# Mutating a minibinder against a DUF1285 protein

The target is a DUF1285 domain-containing protein from Myxococcota.

Target sequence: MLPVEDPRLPPGFSRETTIRRDAQGRWFHEGAPVENPAVARAFDAWVARAEDGRYILENDINWAYVEIEGAPVFVVGVDIDVAGVTLHLSDGRQEPLAPATLRQDEDGRLYCDVRGGQLWAAFSRKATLQLEPLVQEDEAGIYLELGVARVRPPVQDDVSSRPAPSPAGSPPPPR

Starting minibinder: SRREIAEIVLEYAKRYRSMFVVELRAPMTAKRKGYDPEETKRVAREMRREGPSEEGVERVARR

Modelled complex:
């Protein structure tokens, strides 16, 4: 749920925190690592995006802004079957891969959208390797065989956004 | 007691100025001190509604 202005905050209180996650998925509070694994798992599960585009932690009780470096979600594993690819996510959820959102950085790391584009995810090395059975090659090069689609994740500088819809003269990525 | 729990909540509220952080951390500290973490969660929510202040402690402690 995206929060709106909350006029009930007491004087001197705010929705800002010193909670931060680095690009490797490690959580910090007041500059110190969050060492309790259950707390770190809860934070991973609570990541969401407010309507203003900022990241928050939100649970059934409350919410607060946090700073997240890099991807807010990680794909920690995948399952491949005849219906497609199911993502296993660092927030404890599972959902189908949306093939049109696949993209890669210049080092070949994979990314996709999750939660209908509300968040985005970076593939772990394990999850990337689990996709290898889908890797094929044709005259145009390497692609992922996803059902009937041949998906070639574009290389992007800004991996936080899905590949742009085609301008006139460029086809969209295959699904 | 509820008063002792509410005082822990107030201490954390003064330190962190974020009720999200208070609601997260106070139950953990209360558990280490022998209080029920679920009661602490309820008290922290009540303190957020009543205002995290000494007056709020008094109001929450009477329930």

All structures and binding changes here are computational predictions, unconfirmed by measurement.

1. The first mutant puts lysine in place of binder Tyr16 and glutamate in place of Arg49. It ranks far worse than the starting design, which serves as the reference until something beats it. Tyr16 lies against the target's His29 and Glu30, while Arg49 has no stable partner. Losing the aromatic ring may matter, but the mutant cannot be placed reliably, and this pair alone does not separate the mutations.

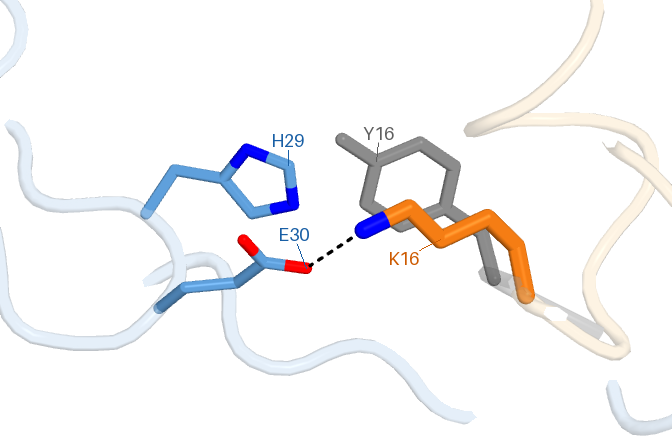
Lysine (orange) in place of binder Tyr16 (gray), with target His29 and Glu30 (blue). Only one of the repeated predictions is pictured each time, with dashes for its possible hydrogen bonds; some don't hold up in repeat predictions, and the text doesn't count them.

2. Alanine in place of binder Phe20 is predicted to destabilize the complex severely. From helix 2, the phenylalanine reaches into a largely hydrophobic pocket formed by target Ile19, Trp46, Leu57, Asn62, Trp63 and Ala64. A methyl group probably leaves that pocket mostly empty, and no convincing bound arrangement emerges.

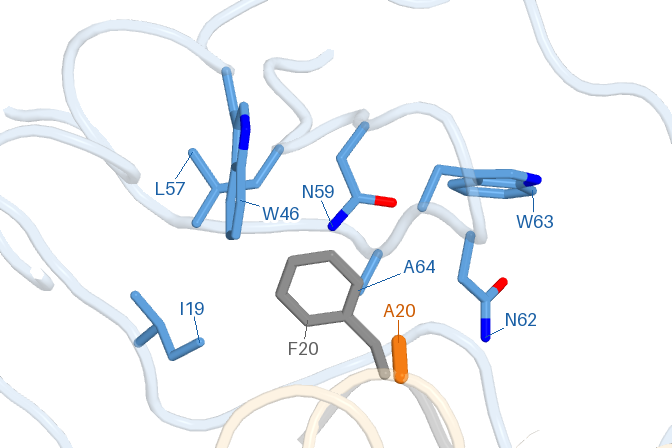
Alanine in place of Phe20, overlaid on the reference pose, with target Trp46, Leu57 and Trp63.

3. Glutamate in place of binder Arg49, now alone, is predicted to be neutral and is not kept. Neither side chain engages the target consistently from this spot on helix 3. That points to the lysine at position 16 as the likely problem in the first mutant.

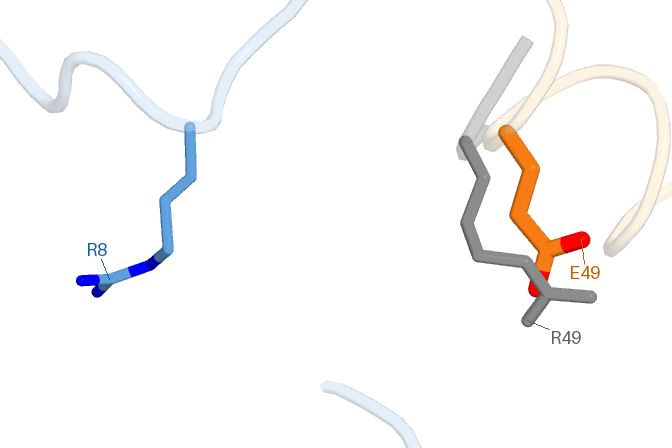
Glutamate in place of Arg49, with target Arg8.

4. Tyrosine in place of binder Met19, with leucine in place of Pro52, gives a large predicted loss. Both original residues touch target Phe13, and the loop proline also meets target Pro10. With no trustworthy structure for the mutant, neither mutation can be singled out.

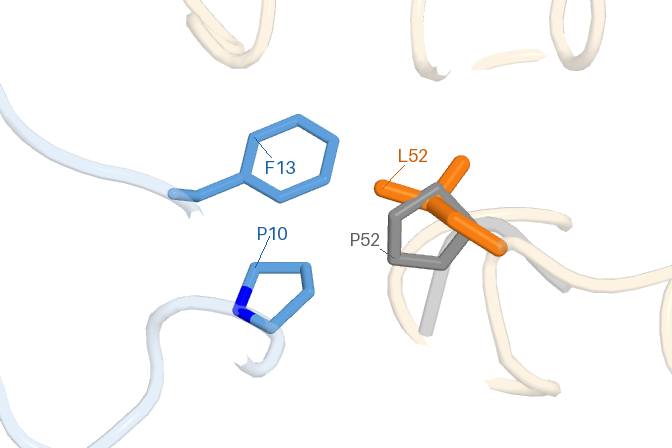
Leucine in place of Pro52, with target Pro10 and Phe13.

5. With isoleucine in place of Tyr16 and glutamine in place of Met19, the binder is much less likely to bind, by the model. The mutations remove the ring beside target His29 and Glu30 and make a neighbour of target Phe13 polar. Either could weaken packing, but the new contacts are too uncertain to read.

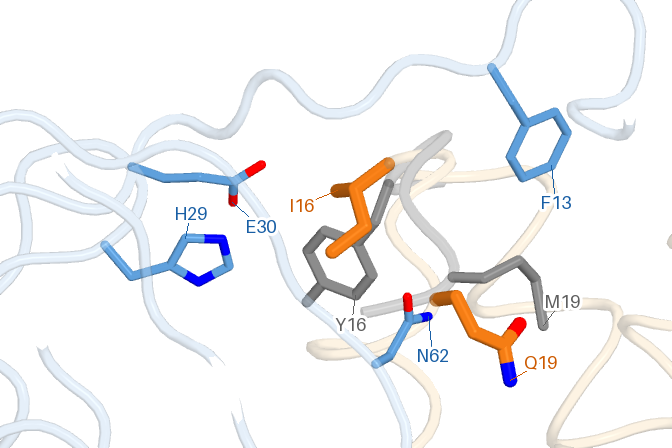
Isoleucine in place of Tyr16 and glutamine in place of Met19, overlaid on the reference pose, with target Phe13, His29 and Glu30.

6. Glutamine in place of binder Phe20 is predicted to be strongly deleterious, leaving no dependable binding mode. Glutamine offers more bulk than alanine, but burying its amide near target Trp46, Leu57 and Trp63 would probably cost hydrogen bonds to water with little in return.

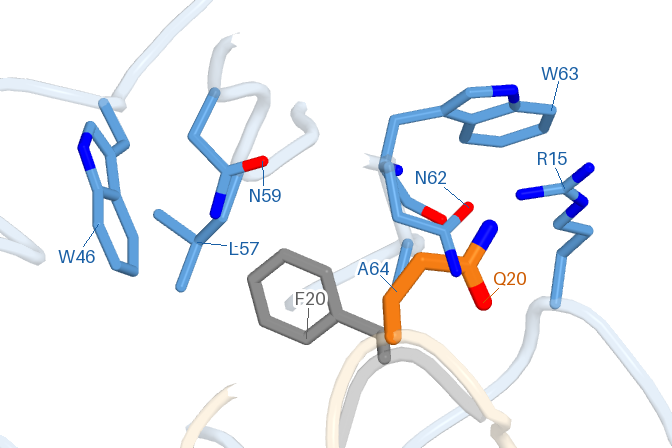
Glutamine in place of Phe20, overlaid on the reference pose, with target Trp46, Leu57 and Trp63.

7. Tyrosine in place of binder Met19 and leucine in place of Ala44 bring a large predicted gain, and this mutant becomes the reference. Tyr19 keeps the contact with target Phe13 and adds Pro10, while Leu44 grazes target Ile61, which alanine did not steadily reach. Elsewhere, binder Val21, Glu23 and Arg48 pick up target His29, Ile61 and Pro10, respectively. Binder Arg15 and Tyr16 let go of target Glu30, and binder Arg17 leaves target Phe13. Aromatic rings stack well on proline, which may help, but the credit belongs to the pair.

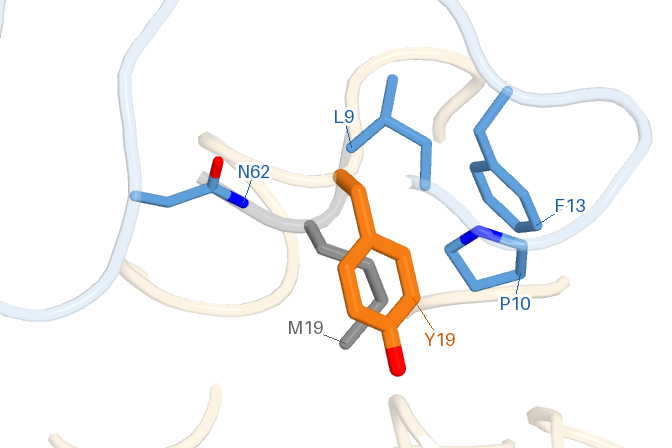
Tyrosine in place of Met19, with target Leu9, Pro10, Phe13 and Asn62.

8. Leucine in place of binder Phe20 ranks far worse, and the complex is no longer well defined. Leucine is hydrophobic but smaller and branched, so the pocket around target Trp46 and Trp63 seems to need the size and flat shape of a ring as well.

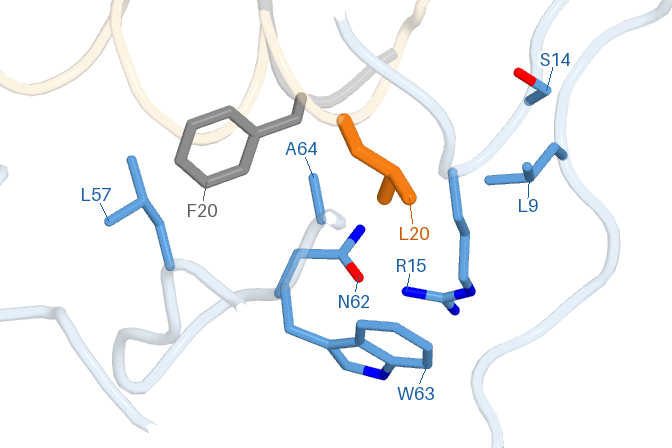
Leucine in place of Phe20, with target Leu57, Asn62, Trp63 and Ala64.

9. Threonine in place of binder Gly56 is predicted to stabilize the complex and joins the reference. Neither residue has a lasting target contact from helix 4. Elsewhere, binder Phe20 loses target Ile19, and binder Glu23 and Arg48 lose contacts with target Ile61, so the interface does not explain the gain.

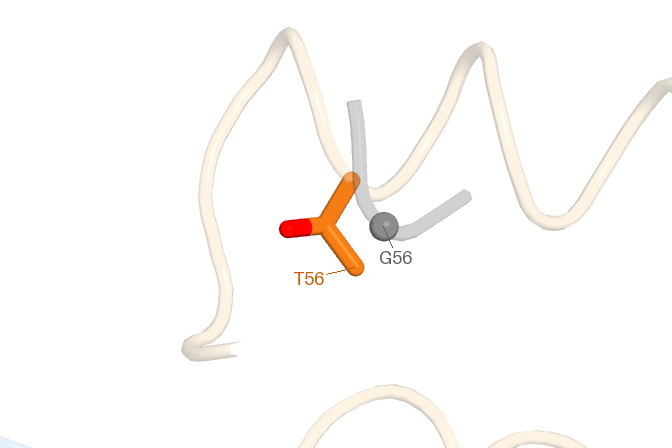
Threonine in place of Gly56, with no target residue near enough to draw.

10. Leucine in place of binder Arg17, together with glutamine in place of Arg48, is a steep predicted loss. In the reference, Arg17 makes a backbone-to-backbone hydrogen bond with target Ser14, and Arg48 rests on target Arg8 and Pro10. Leucine could make the same backbone bond, so suspicion leans toward position 48, though no reliable mutant structure supports this.

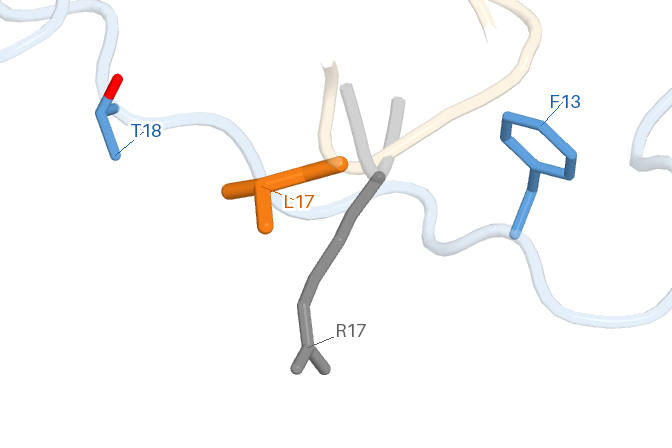
Leucine in place of Arg17, overlaid on the reference pose, with target Phe13 and Thr18.

11. Leucine in place of binder Pro52, this time alone, is predicted to be highly deleterious. Proline nestles against target Pro10 and Phe13, whereas the mutant finds no clear position on the target. The rigid ring may help shape the loop for that contact, and its removal could also account for the fourth mutant.

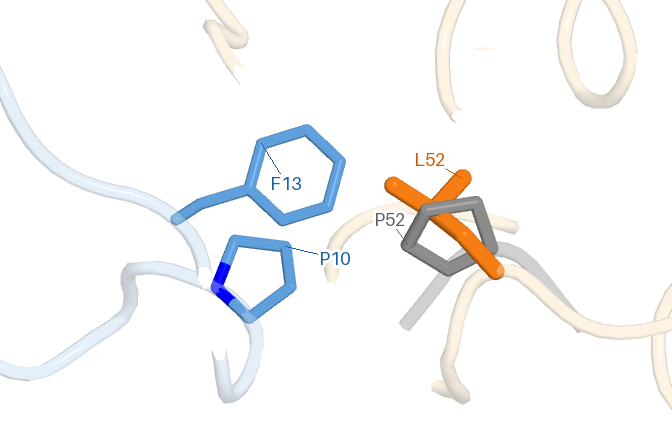
Leucine in place of Pro52, with target Pro10 and Phe13.

12. Glutamine in place of binder Glu23 makes binding far less likely, by the model. Glu23, on helix 2, hydrogen-bonds to target Asn62. Glutamine has nearly the same shape but is an uncharged, weaker acceptor, so the carboxylate may be what matters, although the mutant's own contacts are unresolved.

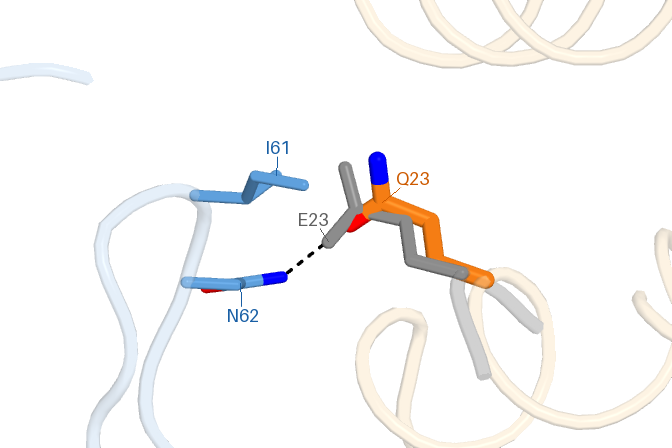
Glutamine in place of Glu23, with target Ile61 and Asn62.

13. Threonine in place of binder Arg17 ranks worse. The loop's backbone bond to target Ser14 survives, but binder Tyr16 slips off target His29. Meanwhile binder Phe20 and Glu23 regain target Ile19 and Ile61, and binder Lys41 forms a salt bridge with target Asp60. These shifts give no clear reason for the loss.

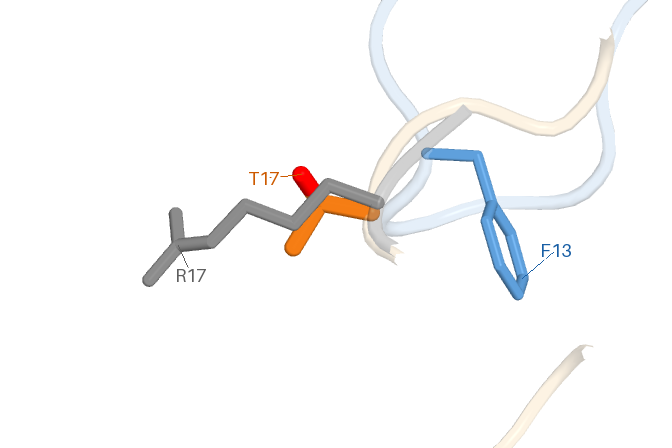
Threonine in place of Arg17, with target Phe13.

14. Phenylalanine in place of binder Pro27 is predicted to be beneficial and is carried into the reference. Neither residue holds on to the target directly. However, binder Ser18 now meets target Thr17, and binder Tyr19 adds packing with target Leu9 and a backbone bond to Ser14, while binder Tyr16 loses its packing against target His29. Proline disrupts helical hydrogen bonding, so replacing it may let helix 2 settle better.

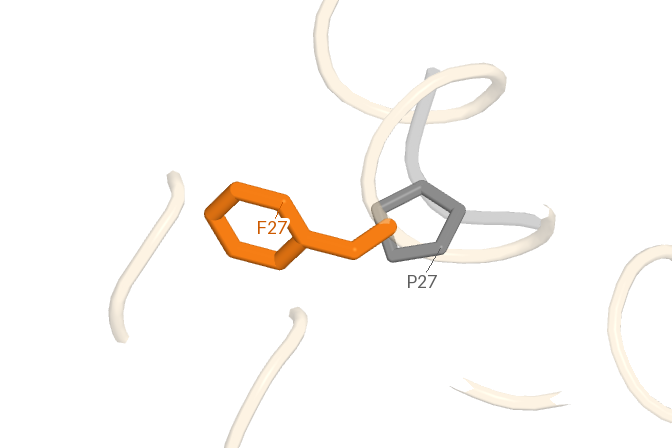
Phenylalanine in place of Pro27, with no target residue near enough to draw.

15. Leucine in place of binder Tyr16 and tyrosine in place of Lys41 are predicted to destabilize the complex. Position 16 only brushes the target before and after. On helix 3, Tyr41 still lies against target Asp60 and Ile61, but trades the salt bridge for a hydrogen bond to the Asp60 backbone. Binder Arg45 loses its own bond to that backbone, and binder Ser18 leaves target Thr17. The missing charge pair is a plausible cause, though it is not isolated.

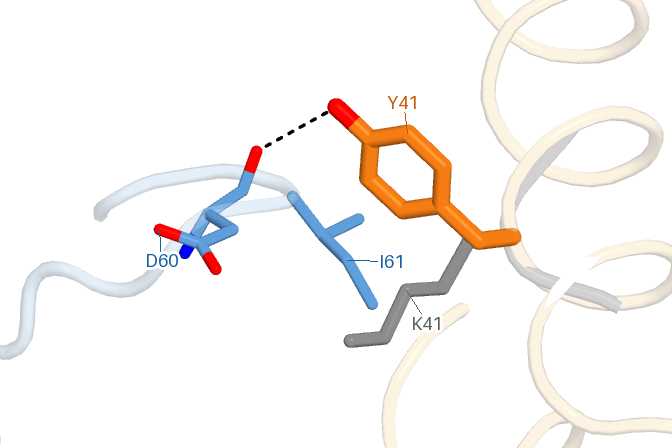
Tyrosine in place of Lys41, with target Asp60 and Ile61.

16. Leucines in place of binder Arg17 and Arg45 leave the ranking essentially unchanged, so the reference stands. Leu17 keeps the backbone bond to target Ser14, while Leu45 gives up the hydrogen bond to the backbone of target Asp60. Tolerance of Leu17 here adds to the suspicion on Gln48 in the tenth mutant, although the reference has since changed.

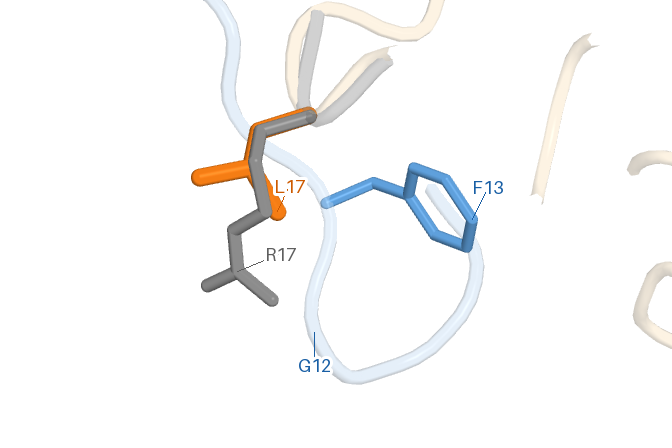
Leucine in place of Arg17, with target Gly12 and Phe13.

17. Arginine in place of binder Lys41, with leucine in place of Pro52, gives a predicted loss. Arg41 retains the salt bridge to target Asp60 and the contact with Ile61, but lies less snugly on Asp60. Leu52 still touches target Pro10 and Phe13. The contacts explain little, though the earlier result for Leu52 alone makes it the likelier cause.

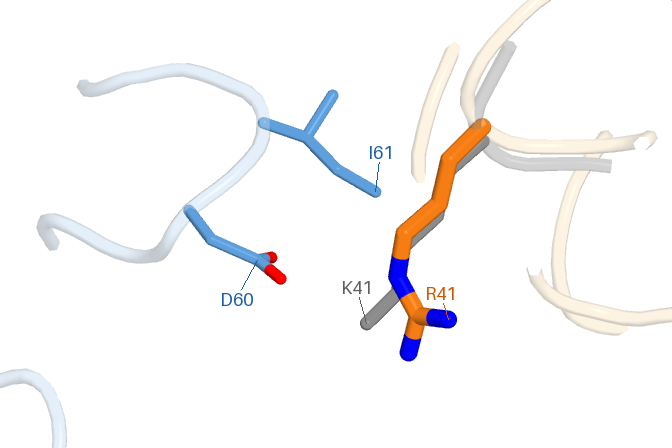
Arginine in place of Lys41, with target Asp60 and Ile61.

The best design overall is the fourteenth mutant, which carries Tyr19, Phe27, Leu44 and Thr56. It ranks far better than the start, and its interface is predicted with confidence.

Final sequence: SRREIAEIVLEYAKRYRSYFVVELRAFMTAKRKGYDPEETKRVLREMRREGPSEETVERVARR

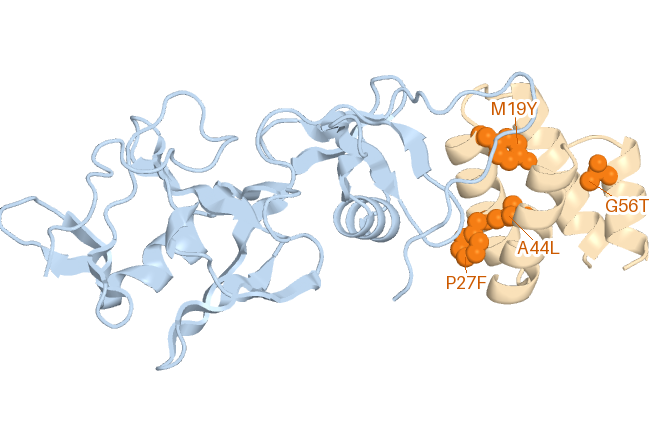
The final complex, with the target pale blue, the binder pale orange and the side chains that differ from the start as orange spheres.

The predictions favor a binder anchored by phenylalanine at position 20, in the pocket lined by target Trp46, Leu57 and Trp63. Around it, they favor glutamate at 23 to hydrogen-bond with target Asn62, and proline at 52 against target Pro10 and Phe13. Tyrosine at 19 covers that same patch and is favored together with leucine at 44, beside target Ile61. Lysine at 41 appears to suit target Asp60, although it is only ever changed alongside another residue.

The binder's backbone at 17 and 19 pairs with target Ser14, and its hydrophobic Leu24 and Met28 cover target Phe43 and Val39, though neither of those two is tested. Phenylalanine at 27 and threonine at 56 are favored without steady target contact, perhaps through the binder's own shape. The predictions argue against smaller or polar side chains at 20, glutamine at 23, leucine at 52 and threonine at 17, and more tentatively against replacing Tyr16 or Arg48.